# Substitutions in an antibody Fv against a PTS EIIB domain

## The starting design

The starting design is an antibody Fv with no settled position on its target, a PTS EIIB type-3 domain-containing protein from the Terrabacteria group. All structures and binding effects described here are computed, not measured.

Target sequence: MSTSLLVEKMQRAANEKGIDVHIWAVNANEISEQVKKADVVLLGPQARYARDQIMKFVGDTPCELISMRDYGMMDGESVLEHALSLIQ

Starting design: VH: QVKLVESGGGVVQPGRSLRLSCEASGFTVYDYGMHWVRQAPGKGLEWVAVILQGVDQTYYADSVKGRFTISRDNSKNTVFMQMDSLRAEDTAVYYCHRPVGGGSLSKDYWGQGTLVTVSS VL: DIQMTQSPSTLSASVGDRVTITCRASQSIFRLLAWYQQKAGKAPKLLIYKASRLSSGVPSRFSGSGSETDFTLTISSLQPDDVATYYCQQTLKAPRTFGQGTKVEIK

In silico complex, binder last:
């Protein structure tokens, strides 16, 4: 539920800046299929213990944990900018 | 099979209006940012307008703001550009463009272009 | 708006030469830059996206590099089929401005 709010705030920040991106949240059972469509994967802080398992599916796609501060504040703009900086 | 087909170009006098259409097949236009790009004869590419994916937010080049309006009709899977108060400098081939997306969407698509001539 | 400055405007080289075209953004665009090829009378064709990713079907003699503000398109060995005009475009945000173009010719 808080992941959906962060996605909304990231998308709002993108729209306000004229940035054309597609941002979506996925359930754990969707990760292996959905990562094929992604340029960047961001993990909520609760996924930190599963990070190593998720990294096996991600391959070369950039993948990072969202900082506890940005997640707790629902700072969509900061999360978006960091995600953009990771694009290879 | 993704396809973009522009129509609506022609010869008009300055101050008149035209409406361009871009009919899409093989994908849903609502799910993508859809763009117009133009090229005056013998000149470079100029980005003109976008309607963002999943919303009705639009952006325009300064050269066309207040005169051009991009829109879409999802039931017809078509993007439009209403061009009002046309000027000689609007003479160009107008391309409908769906840029490359993320992940497995590694290909962009262009229409064939439609020529707009604003005779002075 | 983000200005895209492309250099050179015209380039003449021999078949087999290494050709380099540069593009500079007025502010950081991360790696969100595309290169297009356009032949006379045709729609543009995507060569490179996200600075360095080769579009499907594009010959491997084309490559892209750079990040932030400075970007390069390289043709490792110029071929007759590469006679075209090349454009960079920042793809970060609207307006998605193009460089002014580089016309590549064979001597």
């Amino acid at each position: 539920m808080s992941t959906s709010l962060l996605v909304e705030k990231m998308q709002r920040a993108a729209n306000e800046k004229g940035i054309d991106v597609h941002i979506w949240a996925v359930n754990a059972n969707e990760i292996s299929e959905q990562v094929k469509k992604a340029d960047v994967v961001l993990l909520g802080p609760q996924a930190r213990y599963a990070r190593d398992q998720i990294m096996k599916f991600v391959g070369d796609t950039p993948c990072e944990l969202i900082s506890m501060r940005d997640y707790g504040m629902m700072d969509g703009e900061s999360v978006l900018e960091h995600a953009l900086s990771l694009i290879q | 099979q993704v396809k973009l087909v522009e129509s609506g170009g022609g010869v008009v006098q300055p101050g008149r209006s035209l409406r361009l259409s871009c009919e899409a097949s093989g994908f849903t236009v609502y799910d993508y940012g859809m763009h117009w790009v133009r090229q005056a004869p013998g000149k470079g590419l100029e980005w003109v307008a976008v309607i963002l994916q999943g919303v009705d937010q639009t952006y325009y080049a300064d050269s066309v703001k207040g005169r051009f309006t991009i829109s879409r009709d999802n039931s017809k899977n078509t993007v439009f550009m209403q061009m009002d108060s046309l000027r000689a400098e609007d003479t160009a081939v107008y391309y409908c463009h769906r840029p490359v997306g993320g992940g497995s969407l590694s290909k962009d698509y262009w229409g064939q272009g439609t020529l707009v001539t604003v005779s002075s | 708006d983000i200005q895209m400055t492309q250099s050179p405007s015209t380039l003449s080289a021999s078949v087999g030469d290494r050709v380099t075209i540069t593009c500079r953004a007025s502010q950081s665009i991360f790696r969100l830059l595309a290169w297009y090829q356009q032949k006379a009378g045709k729609a543009p064709k995507l060569l490179i996206y996200k600075a360095s990713r080769l579009s499907s079907g594009v010959p491997s003699r084309f490559s892209g590099s750079g990040s932030e503000t400075d970007f390069t398109l390289t043709i490792s060995s110029l071929q007759p089929d590469d006679v075209a005009t090349y454009y960079c475009q920042q793809t970060l945000k609207a307006p998605r401005t193009f460089g002014q173009g580089t016309k590549v010719e064979i001597k």

H: and L: mark heavy- and light-chain residues, numbered sequentially along each chain, and target residues have no prefix. Each trial is built on and compared with the working design, the best so far.

## The antibody's binding loops

Trial 1 makes H:G33H in CDR-H1, where the glycine has no assignable contacts. Predicted binding is essentially unchanged. The Fv remains unplaced, and the glycine stays.

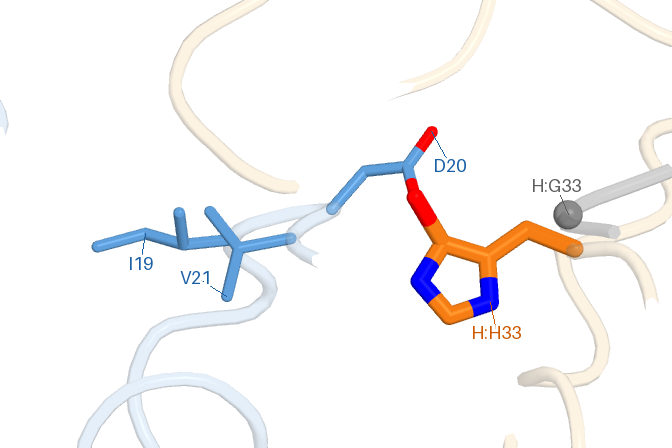
H:G33H near target I19, D20 and V21, with the old side chain gray, the new one orange and target residues blue. Only one of the repeated predictions is pictured each time, with dashes for its possible hydrogen bonds; only those that persist from model to model count as bonds in the text.

Trial 2 combines H:Q53R+L:R31N, in CDR-H2 and CDR-L1, neither with a known partner. The pair is predicted to impair binding and is dropped. There is still no reliable pose to explain why.

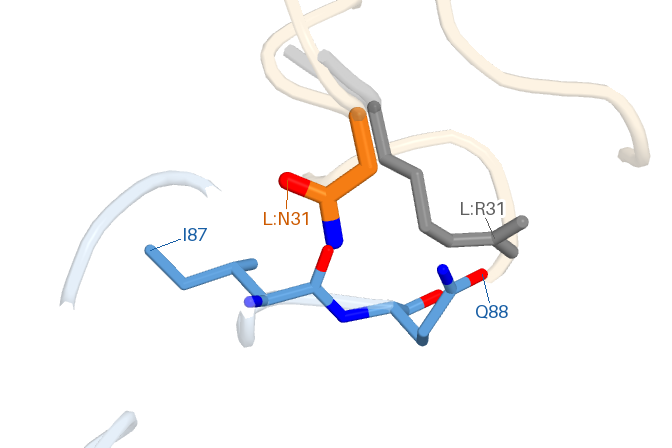
L:R31N with target I87 and Q88.

Trial 3 returns to that light-chain arginine with L:R31K. Computed binding hardly moves. The charge is conserved, the pose stays uncertain, and arginine is retained.

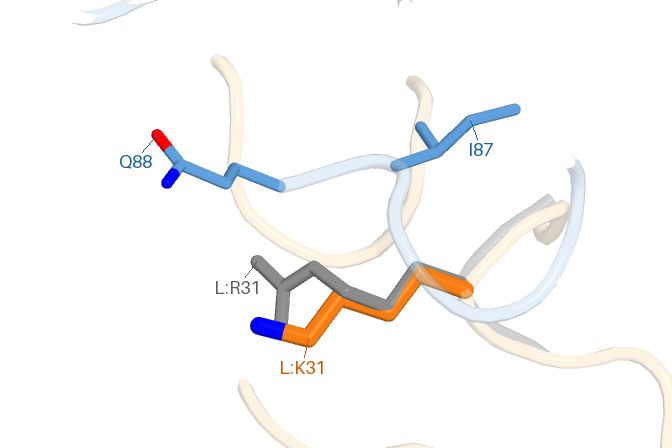
L:R31K with target I87 and Q88.

Trial 4 makes L:R96Y in CDR-L3, again without defined contacts beforehand. The variant is predicted to bind better and becomes the working design. The Fv now docks convincingly, with L:Y96 hydrogen-bonding to the backbone of G18 and D20. A rigid ring probably positions its hydroxyl against this loop better than flexible arginine can position its charged tip.

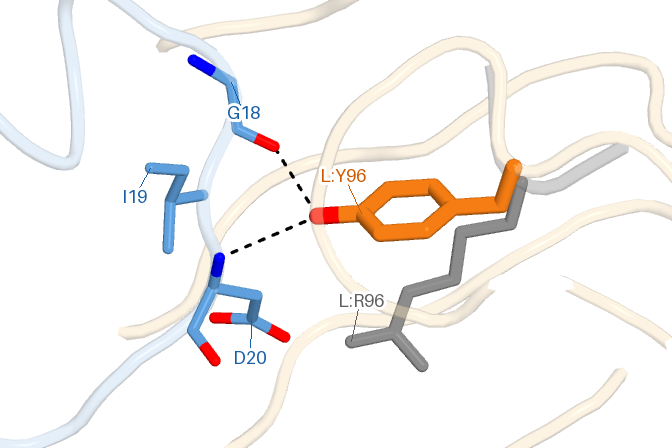
L:R96Y with target G18, I19 and D20.

## The target's loops and C-terminal end

Trial 5 makes H:L52Y in CDR-H2, where leucine packs against N15 and D20. Computed binding goes down sharply, so leucine stays. The pose is no longer reliable, perhaps because a long, hydroxyl-tipped ring cannot be accommodated here.

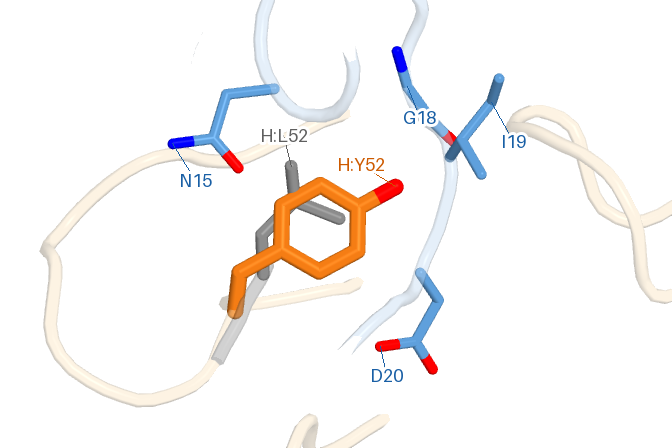
H:L52Y with target N15, G18, I19 and D20.

Trial 6 combines H:S104T+L:F30Y. The CDR-H3 serine grazes K36, and the CDR-L1 phenylalanine rests on L84 and S85 of the last helix. The pair is predicted to improve binding, and both are carried forward. The new residues, larger by a methyl and a hydroxyl respectively, keep the same contacts, which neither explain the gain nor show which is responsible.

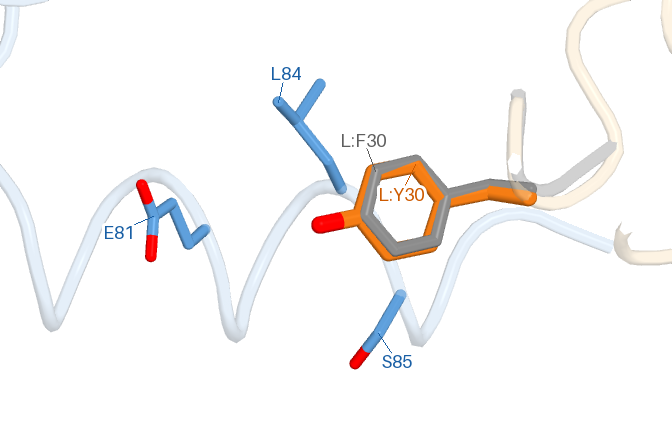
L:F30Y with target E81, L84 and S85.

Trial 7 makes L:R53T in CDR-L2, replacing an arginine that forms a salt bridge with D39 and a hydrogen bond to the Q88 backbone. The variant is predicted to bind worse and is set aside. Threonine only brushes Q88, and H:G33 and H:Q53 lose their backbone hydrogen bonds to D20. A short, neutral side chain probably cannot tie D39 and the C-terminus together.

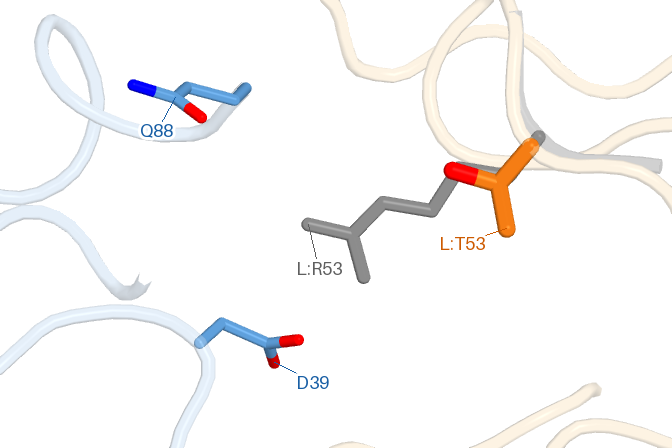
L:R53T with target D39 and Q88.

Trial 8 makes H:G33A, at a glycine whose backbone now hydrogen-bonds to D20. It is predicted to impair binding severely, and glycine is kept. Alanine scarcely meets D20, and H:Q53 loses its backbone bond to D20 and its packing on H22, although L:L92 gains packing on I19. Even a methyl seems to obstruct the close approach of D20. Histidine was neutral here, but in a design with no settled interface to disturb.

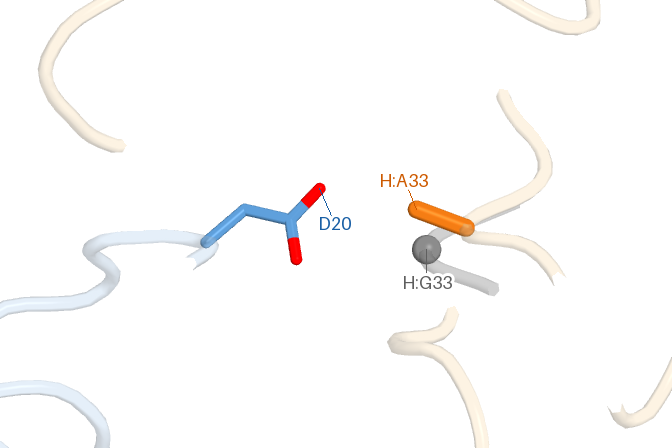
H:G33A with target D20.

Trial 9 combines L:R53K+L:L92E. The arginine engages D39 and Q88, while the CDR-L3 leucine lightly touches G18, I19 and L84. Computed binding goes down steeply, and both are discarded. The Fv loses its defined pose. Lysine may not reproduce arginine's hydrogen bonds, and glutamate may be unwelcome beside hydrophobic residues, but their effects cannot be separated.

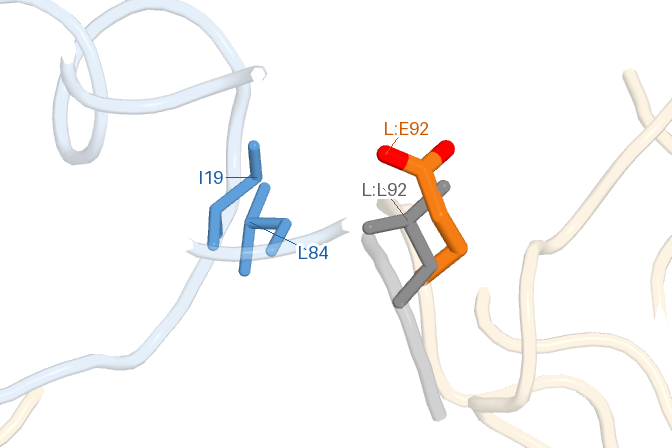
L:L92E with target I19 and L84, the variant overlaid on the earlier design's pose.

## The N15–D20 segment

Trial 10 makes L:Y96I, replacing the tyrosine that bonds to the G18 and D20 backbone. The variant is predicted to bind worse, so tyrosine remains. Isoleucine makes no lasting contact. L:L92 gains packing on I19 and L84, but H:L52 leaves N15, and the H:G33 and H:Q53 backbone bonds to D20 disappear. Since arginine also does worse, this position appears to need tyrosine's particular combination of shape and hydroxyl.

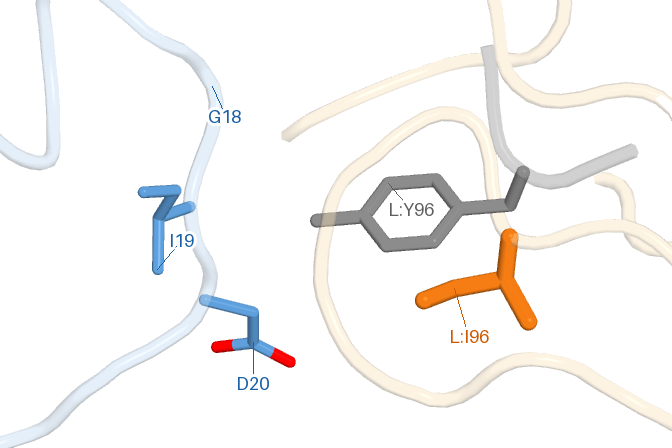
L:Y96I with target G18, I19 and D20.

Trial 11 makes H:Y59D in CDR-H2. The tyrosine lies against G18 and hydrogen-bonds to the backbone of N15, E16 and G18, where the target's first helix ends. The substitution is predicted to impair binding greatly and is not kept. No dependable pose remains. Aspartate lacks the ring's reach, and its charge probably clashes with the carbonyls exposed at the helix end.

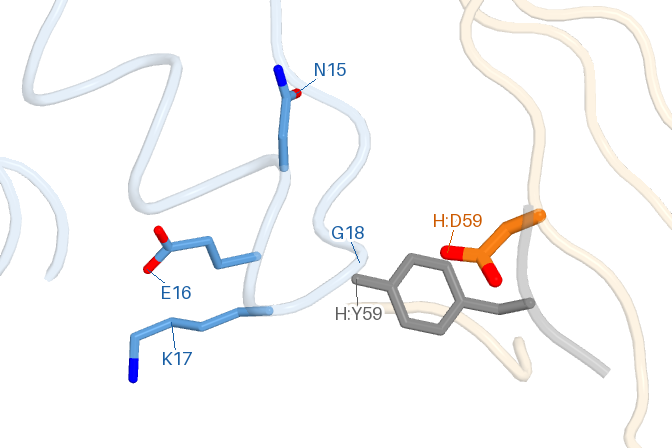
H:Y59D with target N15, E16, K17 and G18.

Trial 12 makes L:K93Q in CDR-L3, where lysine packs against I19. Computed binding goes up, and glutamine joins the working design. It only skims K17, G18 and I19, and the salt bridge from L:R53 to D39 drops out of this model. Removing a positive charge near K17 may help, but the contacts themselves do not account for the gain.

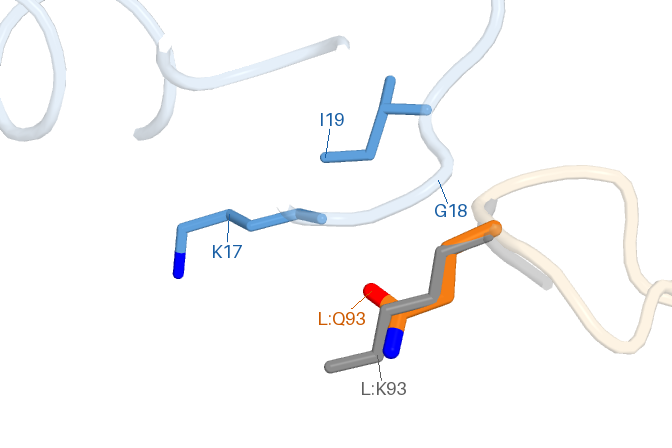
L:K93Q with target K17, G18 and I19.

## The surface around D20 and D39

Trial 13 makes H:G102L in CDR-H3, where glycine has only glancing contact with K37 and D39. The variant is predicted to bind better and is adopted. Leucine packs against V21 and forms a backbone-to-backbone hydrogen bond with H22. Further along, H:T104 gains a similar bond with K37, and H:L105 packs on K36 and K37. The hydrophobic side chain probably anchors the loop so that its neighbors can engage.

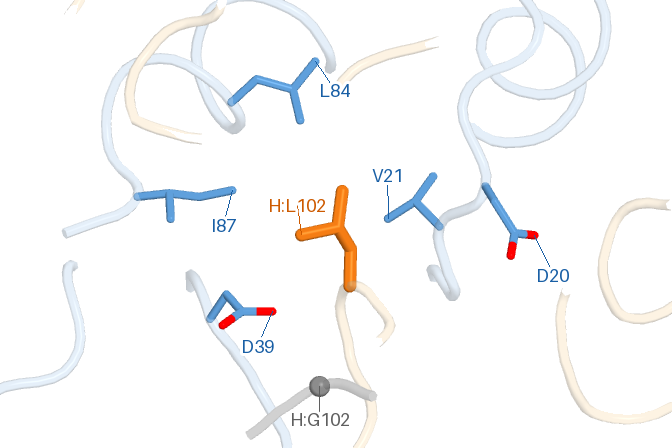
H:G102L with target D20, V21, D39, L84 and I87, the old binder overlaid on the new pose.

Trial 14 makes H:G103L at the next glycine, whose backbone hydrogen-bonds to D39. The variant is predicted to bind far worse, and glycine stays. Leucine keeps that bond and adds packing on V21 and D39, but the backbone bonds from H:L102 to H22 and from H:T104 to K37 are lost. The extra bulk likely distorts the loop, costing more than the packing returns.

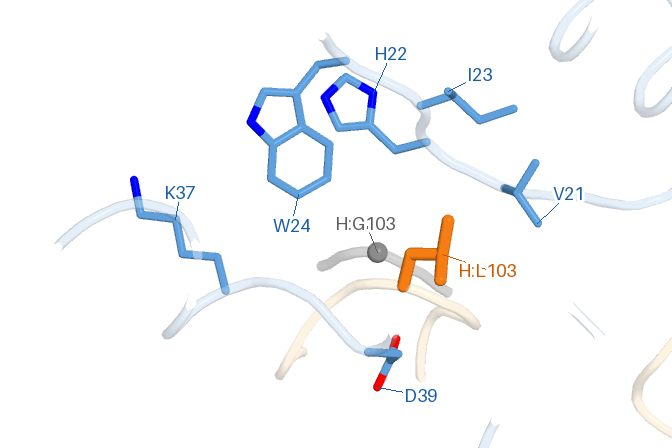
H:G103L with target V21, H22, W24, K37 and D39.

Trial 15 makes H:L52F, at the leucine lying against N15 and D20. Predicted binding stays about level, and leucine is retained. Phenylalanine packs on G18, I19 and D20, apparently offsetting the loss of the H:G33 bond to D20, the H:T104 bond to K37 and H:L105 packing on K36. A ring therefore fits, which suggests that tyrosine's hydroxyl was the earlier problem, although that trial used a different working design.

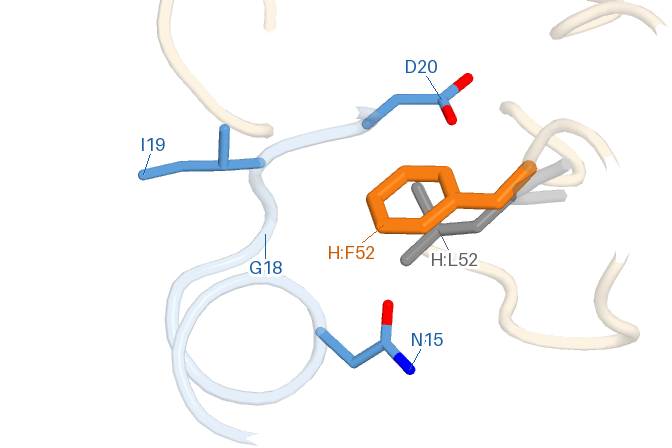
H:L52F with target N15, G18, I19 and D20.

Trial 16 makes L:K50E in CDR-L2, where lysine forms a salt bridge with D39. Computed binding goes down, and lysine is kept. Glutamate packs on I87 but puts a negative charge next to D39, and H:L105 loses its packing on K36. Repulsion in place of attraction is the likely cause.

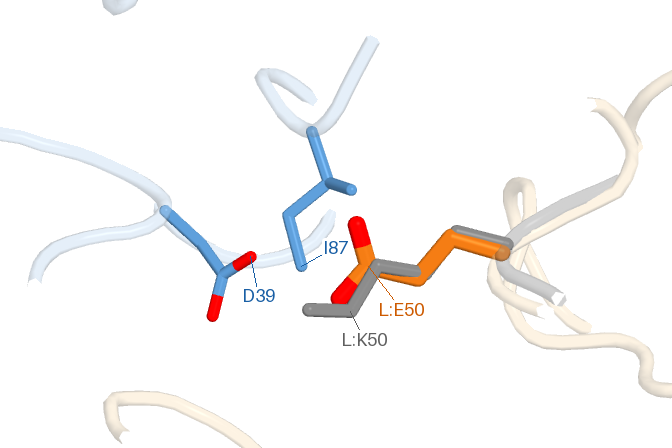
L:K50E with target D39 and I87.

## The complete interface

The best design comes from trial 13 and carries H:G102L+H:S104T+L:F30Y+L:K93Q+L:R96Y. It is predicted to bind far better than the start and has a well-defined interface, in which the L:R53 salt bridge to D39 is present again.

Final design: VH: QVKLVESGGGVVQPGRSLRLSCEASGFTVYDYGMHWVRQAPGKGLEWVAVILQGVDQTYYADSVKGRFTISRDNSKNTVFMQMDSLRAEDTAVYYCHRPVGLGTLSKDYWGQGTLVTVSS VL: DIQMTQSPSTLSASVGDRVTITCRASQSIYRLLAWYQQKAGKAPKLLIYKASRLSSGVPSRFSGSGSETDFTLTISSLQPDDVATYYCQQTLQAPYTFGQGTKVEIK

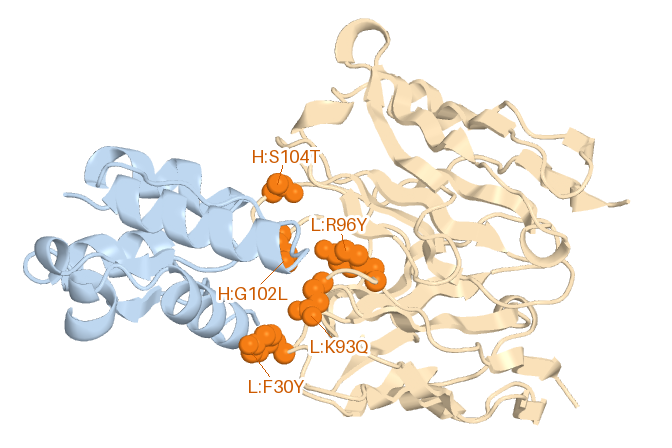
The final complex, with the target pale blue, the binder pale orange and the side chains that differ from the start as orange spheres.

The predictions favor a binder that hydrogen-bonds extensively to this target's backbone. Tyrosines at H:59 and L:96 serve the N15–D20 segment, supported by a nonpolar residue at H:52, while H:G33 and H:Q53 hold D20. In CDR-H3, leucine at H:102 covers V21 and glycine at H:103 appears to let the loop lie along K36, K37 and D39. The acidic D39 is best met by L:K50 and L:R53. L:Y30, L:R31 and L:L32 cover the C-terminal end, and neutral glutamine is preferred to lysine at L:93.

The same predictions argue against adding side chains at H:33 or H:103, replacing the tyrosines at H:59 and L:96 with shorter residues, putting tyrosine at H:52, and removing or reversing the positive charges facing D39.